# Designing a minibinder for an arginine-rich face of a MarR protein

Arginine poses a chemical problem for a binder: its charge invites a carboxylate partner, but its long, flexible side chain is hard to pin down in water. The site studied here, on a MarR family protein from Actinomycetes, was rich in arginines.

Target sequence: MTASPSRGDRWTFLTNHARVLLHIARDPEVRLRDVAASIGITERATQAIVADLEAAGYLSRTRVGRRNRYTIDPTVALRHPSEADHPVGDLLDTFLHREDPPAAPASRDTAAREGERREVSGARRPEDLRT

The starting binder, 93 residues long: PSVDELEYYVYYNGDVDEGYEAIDEYAAASSGDARALVEQIRVLYDQYVALDAAVAAAGDEDQNGELSPENNARFQVIESSIRSTLKQLRALQ

Backbone model:
Amino acid sequence: MTASPSRGDRWTFLTNHARVLLHIARDPEVRLRDVAASIGITERATQAIVADLEAAGYLSRTRVGRRNRYTIDPTVALRHPSEADHPVGDLLDTFLHREDPPAAPASRDTAAREGERREVSGARRPEDLRT
Amino acid sequence: PSVDELEYYVYYNGDVDEGYEAIDEYAAASSGDARALVEQIRVLYDQYVALDAAVAAAGDEDQNGELSPENNARFQVIESSIRSTLKQLRALQ
């Protein structure tokens, strides 16, 4: 058996709570199964994360027919004391503007090439996701 | 490796590959009673992973992504057993 990777080889900037919240923000009617598959975690962990986010006030759900629809409160502060002077909306704005699918296909090509960075000042356009 | 790290990866994290890697790391550094307890955690983790896969394959999640009360209870039993075994492992230190 080979040794497991060192701790330094496995760290990432975001927690799975942040990843789940970002997926829900992109698609308020998303199935949690699809969120789990996208992140690469169990459906059980995804359900527990959503329960945590609800309990902390970051999101709520409403049944609409046979589906849930999620609503996010972007004004709730980040939980860690070192970040608590920022609302969660600051996090959401950073990521959702980068991946907003505009009407023009050229932005998609640019996003795919850069993959992880926003090349324009559009990080402040969460309204584009709602339209 | 520490019990806190093991607990994070087998209970909170949700990434199956990382969970098994944490178990392997701890087991490799263990002997005697501690080794037996981490191997018990491996058995419980196998059960957790198998149940999650079976629920996903059966489509038991409703359209809202909620598990049935029966399947939720099954997860809670496995998760409680993992936490109990971790507590025993801590007591050896």

All structures and binding outcomes here were predicted by computer, and none was measured. Each design was made from the best so far, called the working design, and compared with it. Mutated residues belong to the binder, and the residues they contact belong to the target.

## Around the target's Thr42 and Arg44

The first design had glutamine in place of Val16, which grazed Thr42, and leucine in place of Asp52, which lay against Thr42 and hydrogen-bonded to the Arg44 backbone. The substitutions reduced predicted affinity. No reliable complex emerged, perhaps because leucine cannot accept that hydrogen bond.

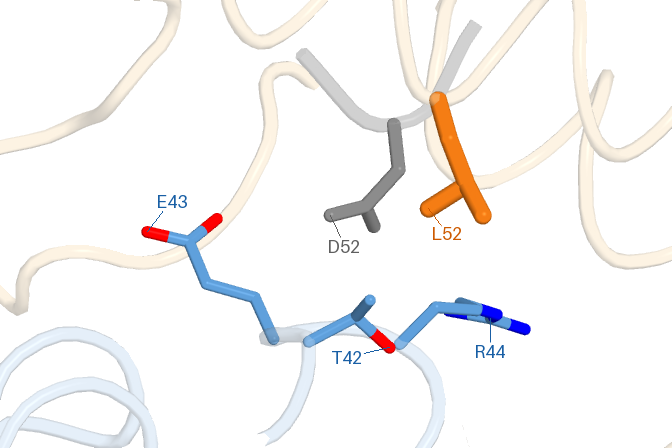
Leucine in place of Asp52 near Thr42, Glu43 and Arg44, with the old side chain gray, the new one orange and target residues blue. Only one of the repeated predictions is pictured each time, with dashes for its possible hydrogen bonds; the text goes by what most predictions agree on, which may be fewer bonds.

Next came aspartate in place of both Asn64, which touched Arg67 and Asn68, and Leu67, which rested on Gln47. The mutations greatly boosted predicted affinity and entered the working design. Asp64 made a backbone hydrogen bond to Asn68, while Asp67 formed a salt bridge with Arg44 and a hydrogen bond with Gln47. A carboxylate probably suited this polar patch better than leucine.

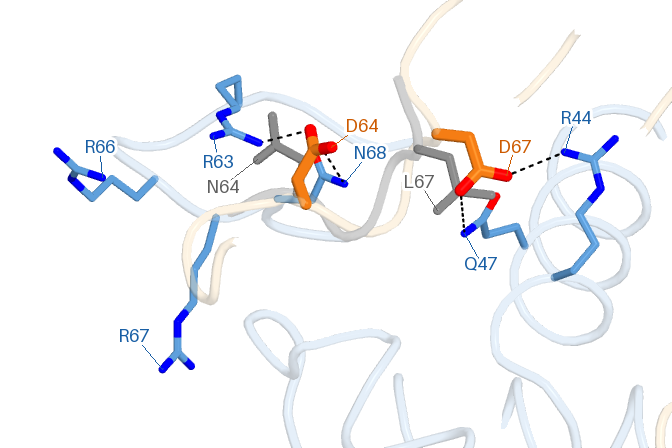
Aspartates in place of Asn64 and Leu67, with the target's Arg44, Gln47 and Asn68.

## The second helix and its neighbors

Arginine in place of Glu18, which brushed Arg7 and Arg124, came with glutamine in place of Glu21, which paired with Arg10, and isoleucine in place of Asn72, which hydrogen-bonded to Arg44. The prediction flagged little change in affinity, so the working design stood. Arg18 lay against Arg10, but the old polar bonds disappeared, as did those of Asp67. The contacts did not explain this tolerance.

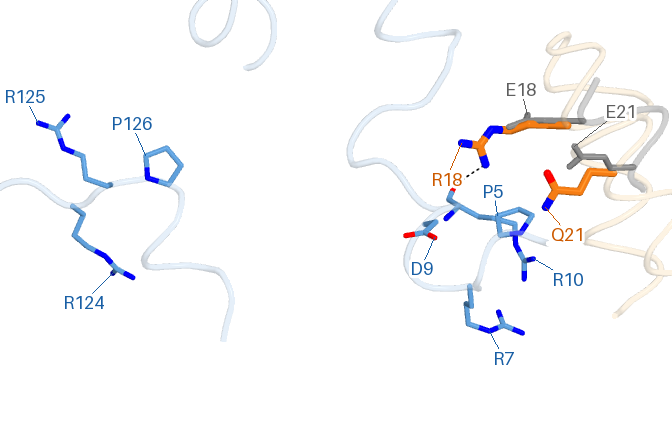
Arginine and glutamine in place of Glu18 and Glu21, near the target's Arg7 and Arg10.

Asparagine in place of the same Glu18 was combined with lysine in place of Glu79, a salt-bridge partner of Arg44. This amounted to a large downgrade in modelled binding, with no credible docking. Since position 18 had tolerated arginine, repulsion between Lys79 and Arg44 seemed the likelier cause.

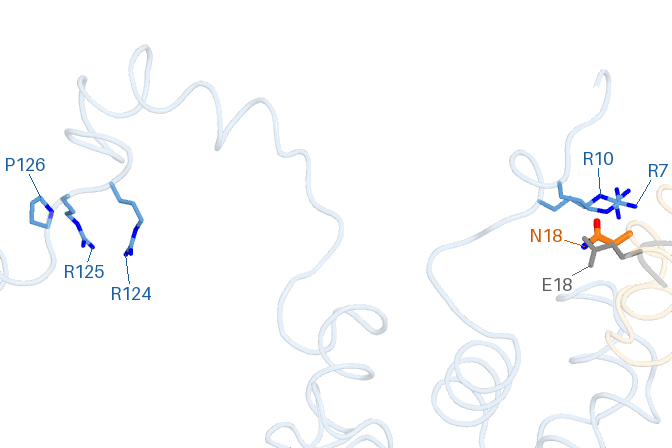
Asparagine in place of Glu18, near the target's Arg7, Arg10 and Arg124.

Another design put aspartate in place of Glu18 and serine in place of Ala56, which skimmed Arg33 and Glu43. It was a better predicted binder and became the working design. Asp18 lay against Arg7 and formed a salt bridge with Arg10, while Ser56 hydrogen-bonded to Glu43. Either new polar contact could have helped.

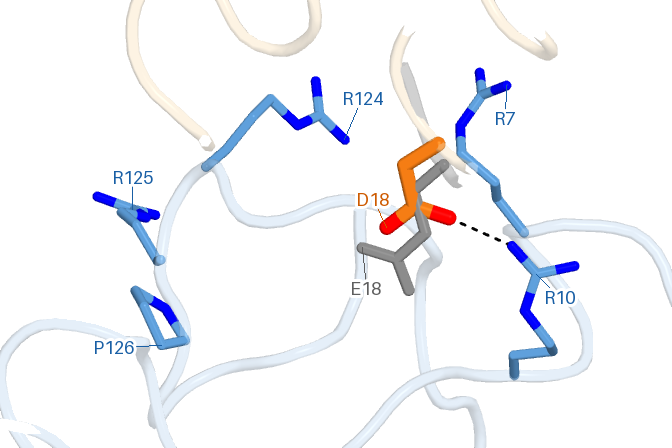
Aspartate in place of Glu18, with the target's Arg7 and Arg10.

Methionine in place of Glu21, which contacted Arg7 and Arg10, accompanied tyrosine in place of Glu66, which grazed Gln47, and threonine in place of Phe75, which leaned on Arg44. Together they appeared binding-neutral in the model and were not kept. The binder shifted, Met21 made only light contact, Tyr66 met Glu43, Arg44 and Gln47, and Thr75 still touched Arg44. New loop bonds to Arg33, Arg66 and Arg67 may have offset lost salt bridges.

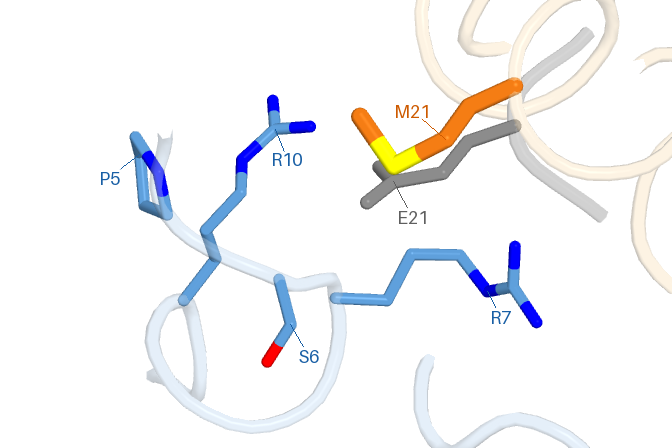
Methionine in place of Glu21, near the target's Pro5, Arg7 and Arg10.

## Backbone contacts and the surrounding charges

Proline in place of Asn13 and serine in place of Gly14 altered residues whose backbones bonded to Asn16 and Thr42, respectively. With them came asparagine in place of Asp52, by now bonded to the backbones of both Glu43 and Arg44. The substitutions sharply reduced predicted affinity and left no dependable pose. Loop distortion or the missing charge could have been responsible.

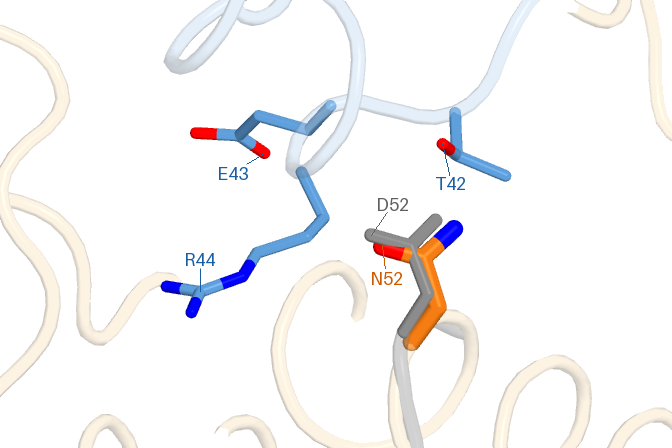
Asparagine in place of Asp52, overlaid on the earlier pose beside the target's Thr42, Glu43 and Arg44.

Alanine in place of Glu25, then paired with Arg7, was tested with tyrosine in place of Ser56, the partner of Glu43. The mutations severely compromised predicted affinity. No placement was convincing, plausibly because a salt bridge was removed and a large ring crowded a small site.

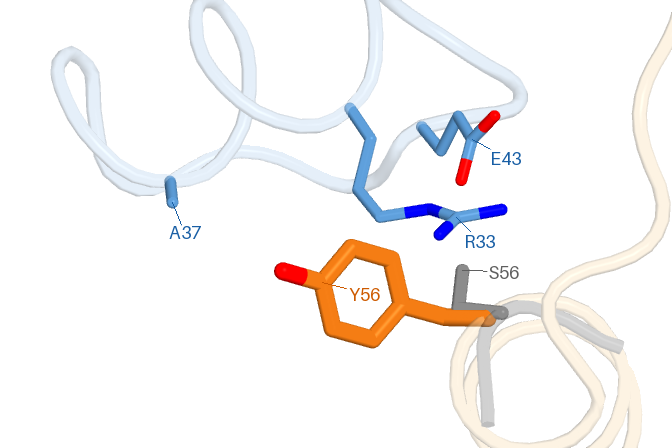
Tyrosine in place of Ser56, overlaid on the earlier pose near the target's Arg33, Ala37 and Glu43.

Aspartate in place of Asn13, the partner of Asn16, joined arginine in place of Glu61 and lysine in place of Gln76, which grazed Arg31 and Arg44, respectively. The prediction flagged a large affinity loss. Asp13 gained a hydrogen bond to Asn16 and Arg61 paired with Glu43, but the binder moved and lost contacts with Arg7. Added positive charge may have suited this basic surface poorly.

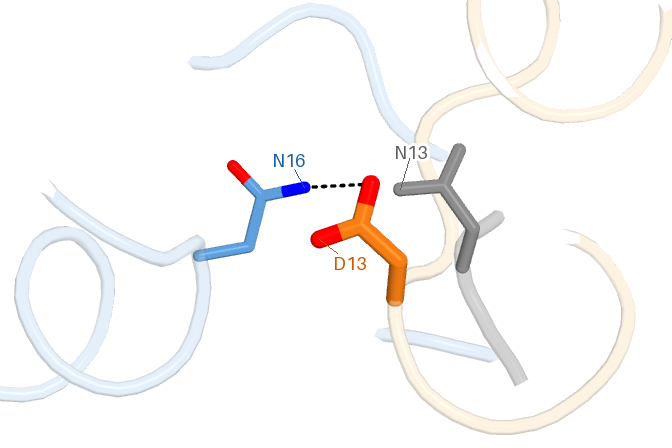
Aspartate in place of Asn13, beside the target's Asn16.

Methionine in place of Gly14, backbone-bonded to Thr42, came with alanine in place of Glu66, near Gln47, and threonine in place of Phe75, against Arg44. This was a steep downgrade in modelled binding, without a reliable complex. Thr75 had been tolerated before and Glu66 contributed little contact, so the loop may have needed glycine's small size or flexibility.

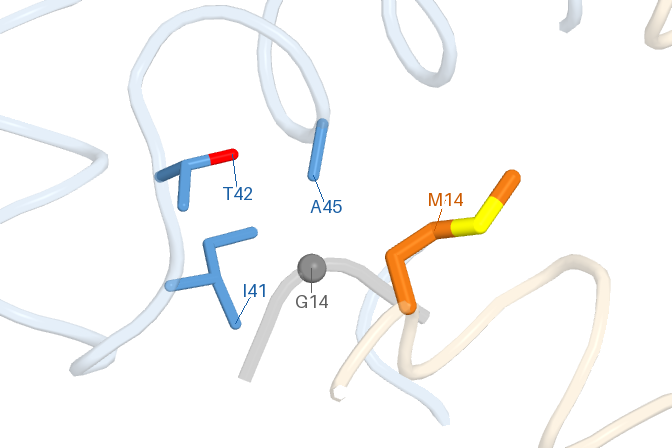
Methionine in place of Gly14, near the target's Ile41, Thr42 and Ala45.

## The carboxylates facing the target

Tyrosine in place of Asp18, which contacted Arg7 and Arg10, was paired with lysine in place of Asp52, at the Glu43 and Arg44 backbone. The variant was a much worse predicted binder and found no trustworthy pose. Those backbone groups begin a helix, where exposed amide hydrogens should welcome a carboxylate and disfavor lysine.

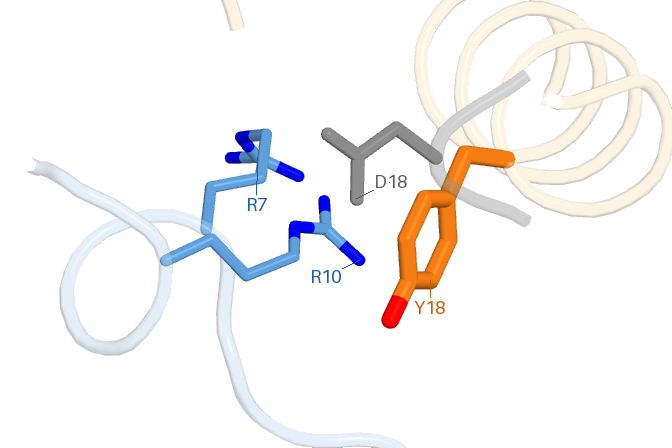
Tyrosine in place of Asp18, near the target's Arg7 and Arg10.

Glutamate in place of Asp18 came with leucine in place of Asp64, which touched Arg31, bonded to Leu32 and Arg63, and sat near the like-charged Glu43. The pair appeared to disfavor binding in the model. Leu64 rested on Arg63 and made backbone bonds to Arg61 and Asn68, while Glu18 only grazed Arg10. The longer acid probably fitted less well.

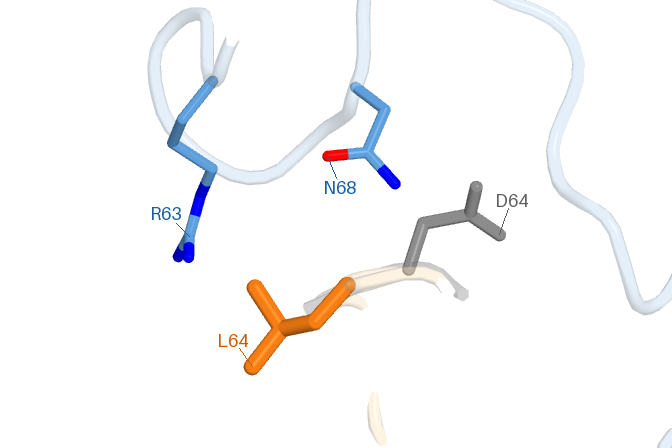
Leucine in place of Asp64 near the target's Arg63 and Asn68, with the old binder overlaid on the new pose.

Aspartate in place of Glu5, which paired with Arg7, accompanied glutamine in place of Glu61, at the edge of Arg31. The substitutions were neutral for predicted affinity and were not retained. Asp5 preserved the salt bridge and Gln61 brushed Arg66, suggesting that either acid served at position 5.

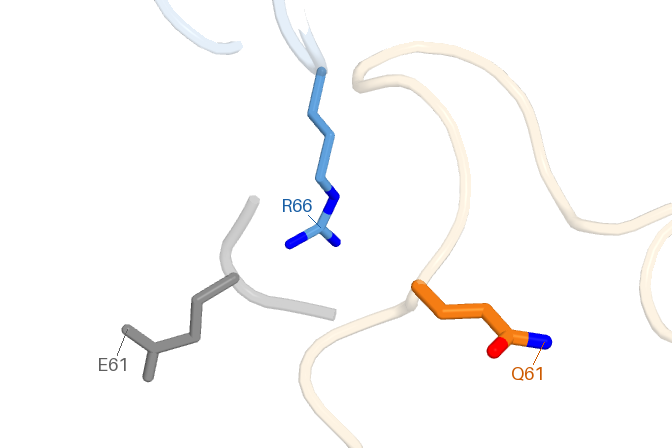
Glutamine in place of Glu61 near the target's Arg66, with the old binder overlaid on the new pose.

Glutamine in place of Glu61 returned with threonine in place of the backbone-binding Asp52. The mutations badly compromised predicted affinity, and no firm pose resulted. Because Gln61 had just been tolerated, the loss of the Asp52 carboxylate was the probable cause.

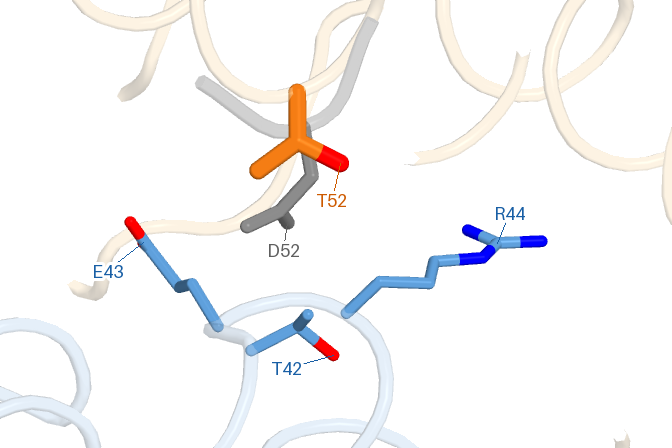
Threonine in place of Asp52, overlaid on the earlier pose beside the target's Thr42, Glu43 and Arg44.

## Along the target's Gly40 to Arg44 and the adjacent arginines

Tyrosine in place of Asp15, which skimmed Gly40 and Ile41, came with glutamate in place of Ala22, which skimmed Arg7. The prediction flagged a major affinity loss. Glu22 paired with Arg7 and Arg10, but Tyr15 made little contact and Gly14 lost its bond to Thr42. The ring may have disturbed the loop.

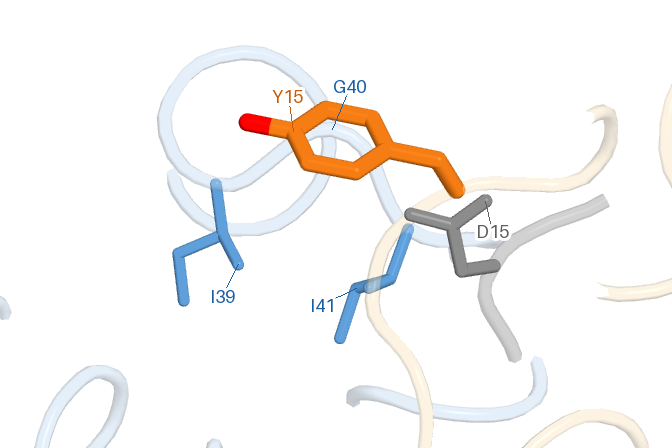
Tyrosine in place of Asp15, near the target's Ile39, Gly40 and Ile41.

Tryptophan in place of Asp15 was combined with asparagine in place of Tyr48, which hydrogen-bonded to Thr42 and lay against Thr42 and Arg44. This was another large downgrade in modelled binding. Trp15 reached Arg19 and Ile41, but Asn48 held no lasting contact, presumably being too short to replace tyrosine.

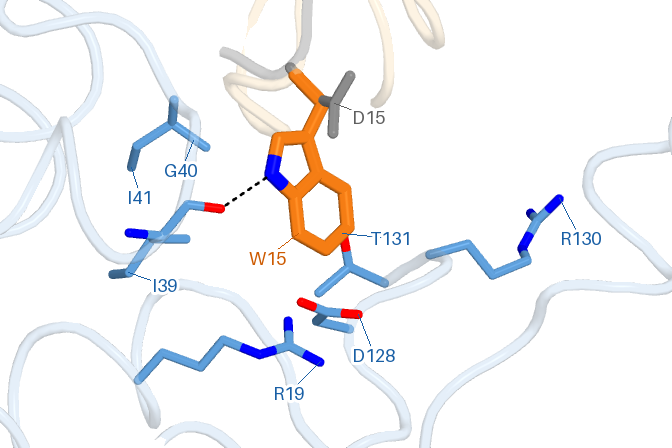
Tryptophan in place of Asp15, near the target's Arg19 and Ile41.

Serine in place of Asp15 accompanied methionine in place of Gln76, at the fringe of Arg44. The variant was predicted to bind about as well as the working design, which stayed. Both new residues remained peripheral. As the binder shifted, Glu25 replaced Asp18 in pairing with Arg10, perhaps an even trade.

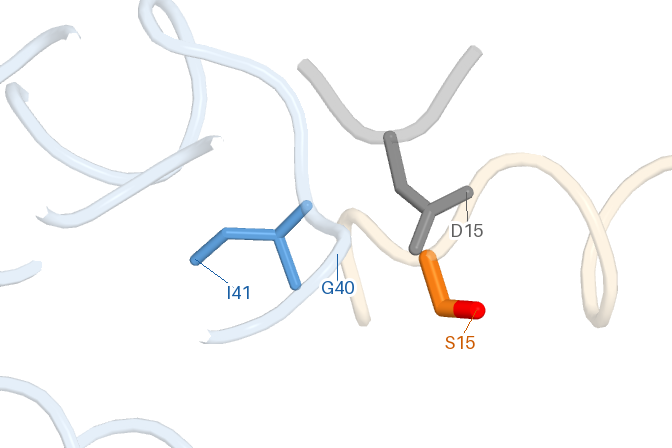
Serine in place of Asp15, beside the target's Gly40 and Ile41.

Valine in place of Glu5, the partner of Arg7, came with alanine in place of Asp52, bonded to Glu43 and Arg44. Together they appeared to disfavor binding in the model. Val5 made no steady contact, and Ala52 touched Thr42 without the hydrogen bonds. Either missing carboxylate could explain the decline.

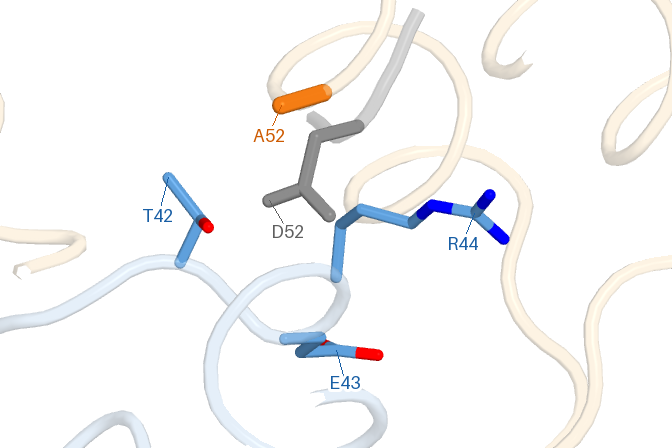
Alanine in place of Asp52, beside the target's Thr42, Glu43 and Arg44.

Serine in place of Asp15, near Gly40 and Ile41, was then combined with leucine in place of Asp62, which paired with Arg66, and asparagine in place of Asp64, near Arg31, Leu32, Glu43 and Arg63. The substitutions enhanced predicted affinity and were kept. Ser15 stayed peripheral, Leu62 had no steady partner, and Asn64 made a backbone bond to Arg61. The binder shifted, releasing the Gly14 bond to Thr42 while its Glu5 and Tyr9 engaged Arg10 and its Tyr12 bonded to Asn16. Relief of repulsion from Glu43 may have contributed.

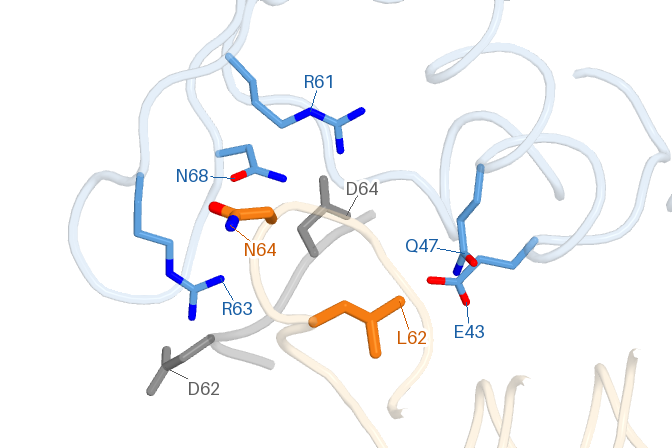
Asparagine and leucine in place of Asp64 and Asp62, near the target's Glu43, Arg61 and Arg63, with the old binder overlaid on the new pose.

## The assembled interface

That design was the overall best, with far better predicted binding than the start. It carried Ser15, Asp18, Ser56, Leu62 and Asp67, while position 64 had returned to asparagine.

Its sequence: PSVDELEYYVYYNGSVDDGYEAIDEYAAASSGDARALVEQIRVLYDQYVALDAAVSAAGDELQNGEDSPENNARFQVIESSIRSTLKQLRALQ

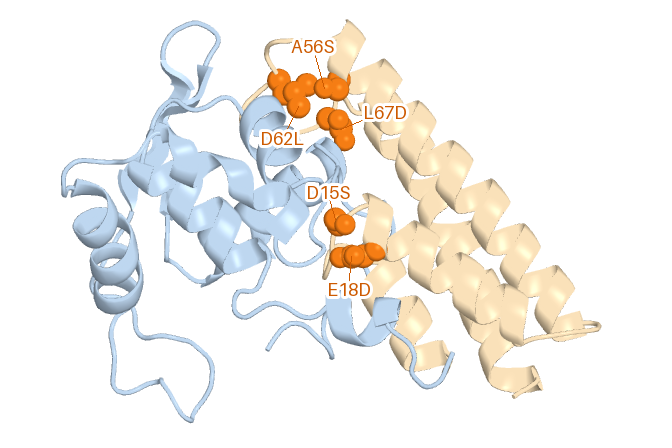
The final complex, with the target pale blue, the binder pale orange and side chains that differ from the start as orange spheres.

The predictions favored a binder built around the target's Thr42 to Arg44. Binder Asp52 supplied a short carboxylate for the exposed backbone, and every design that replaced it fared worse, although each carried other mutations. Tyr48 offered a ring and a hydrogen bond to Thr42, and the small hydroxyl side chain of Ser56 served Glu43. Acids at binder positions 67 and 79 held Arg44.

The target's Arg7 and Arg10 favored an acidic patch drawn from binder positions 5, 18, 21 and 25, though individual salt bridges were interchangeable. The predictions argued against replacing Gly14, placing large side chains at binder positions 15 or 56, and adding positive charge near the target's Arg44. Nor did they favor acid everywhere: the best design was uncharged at positions 15, 62 and 64.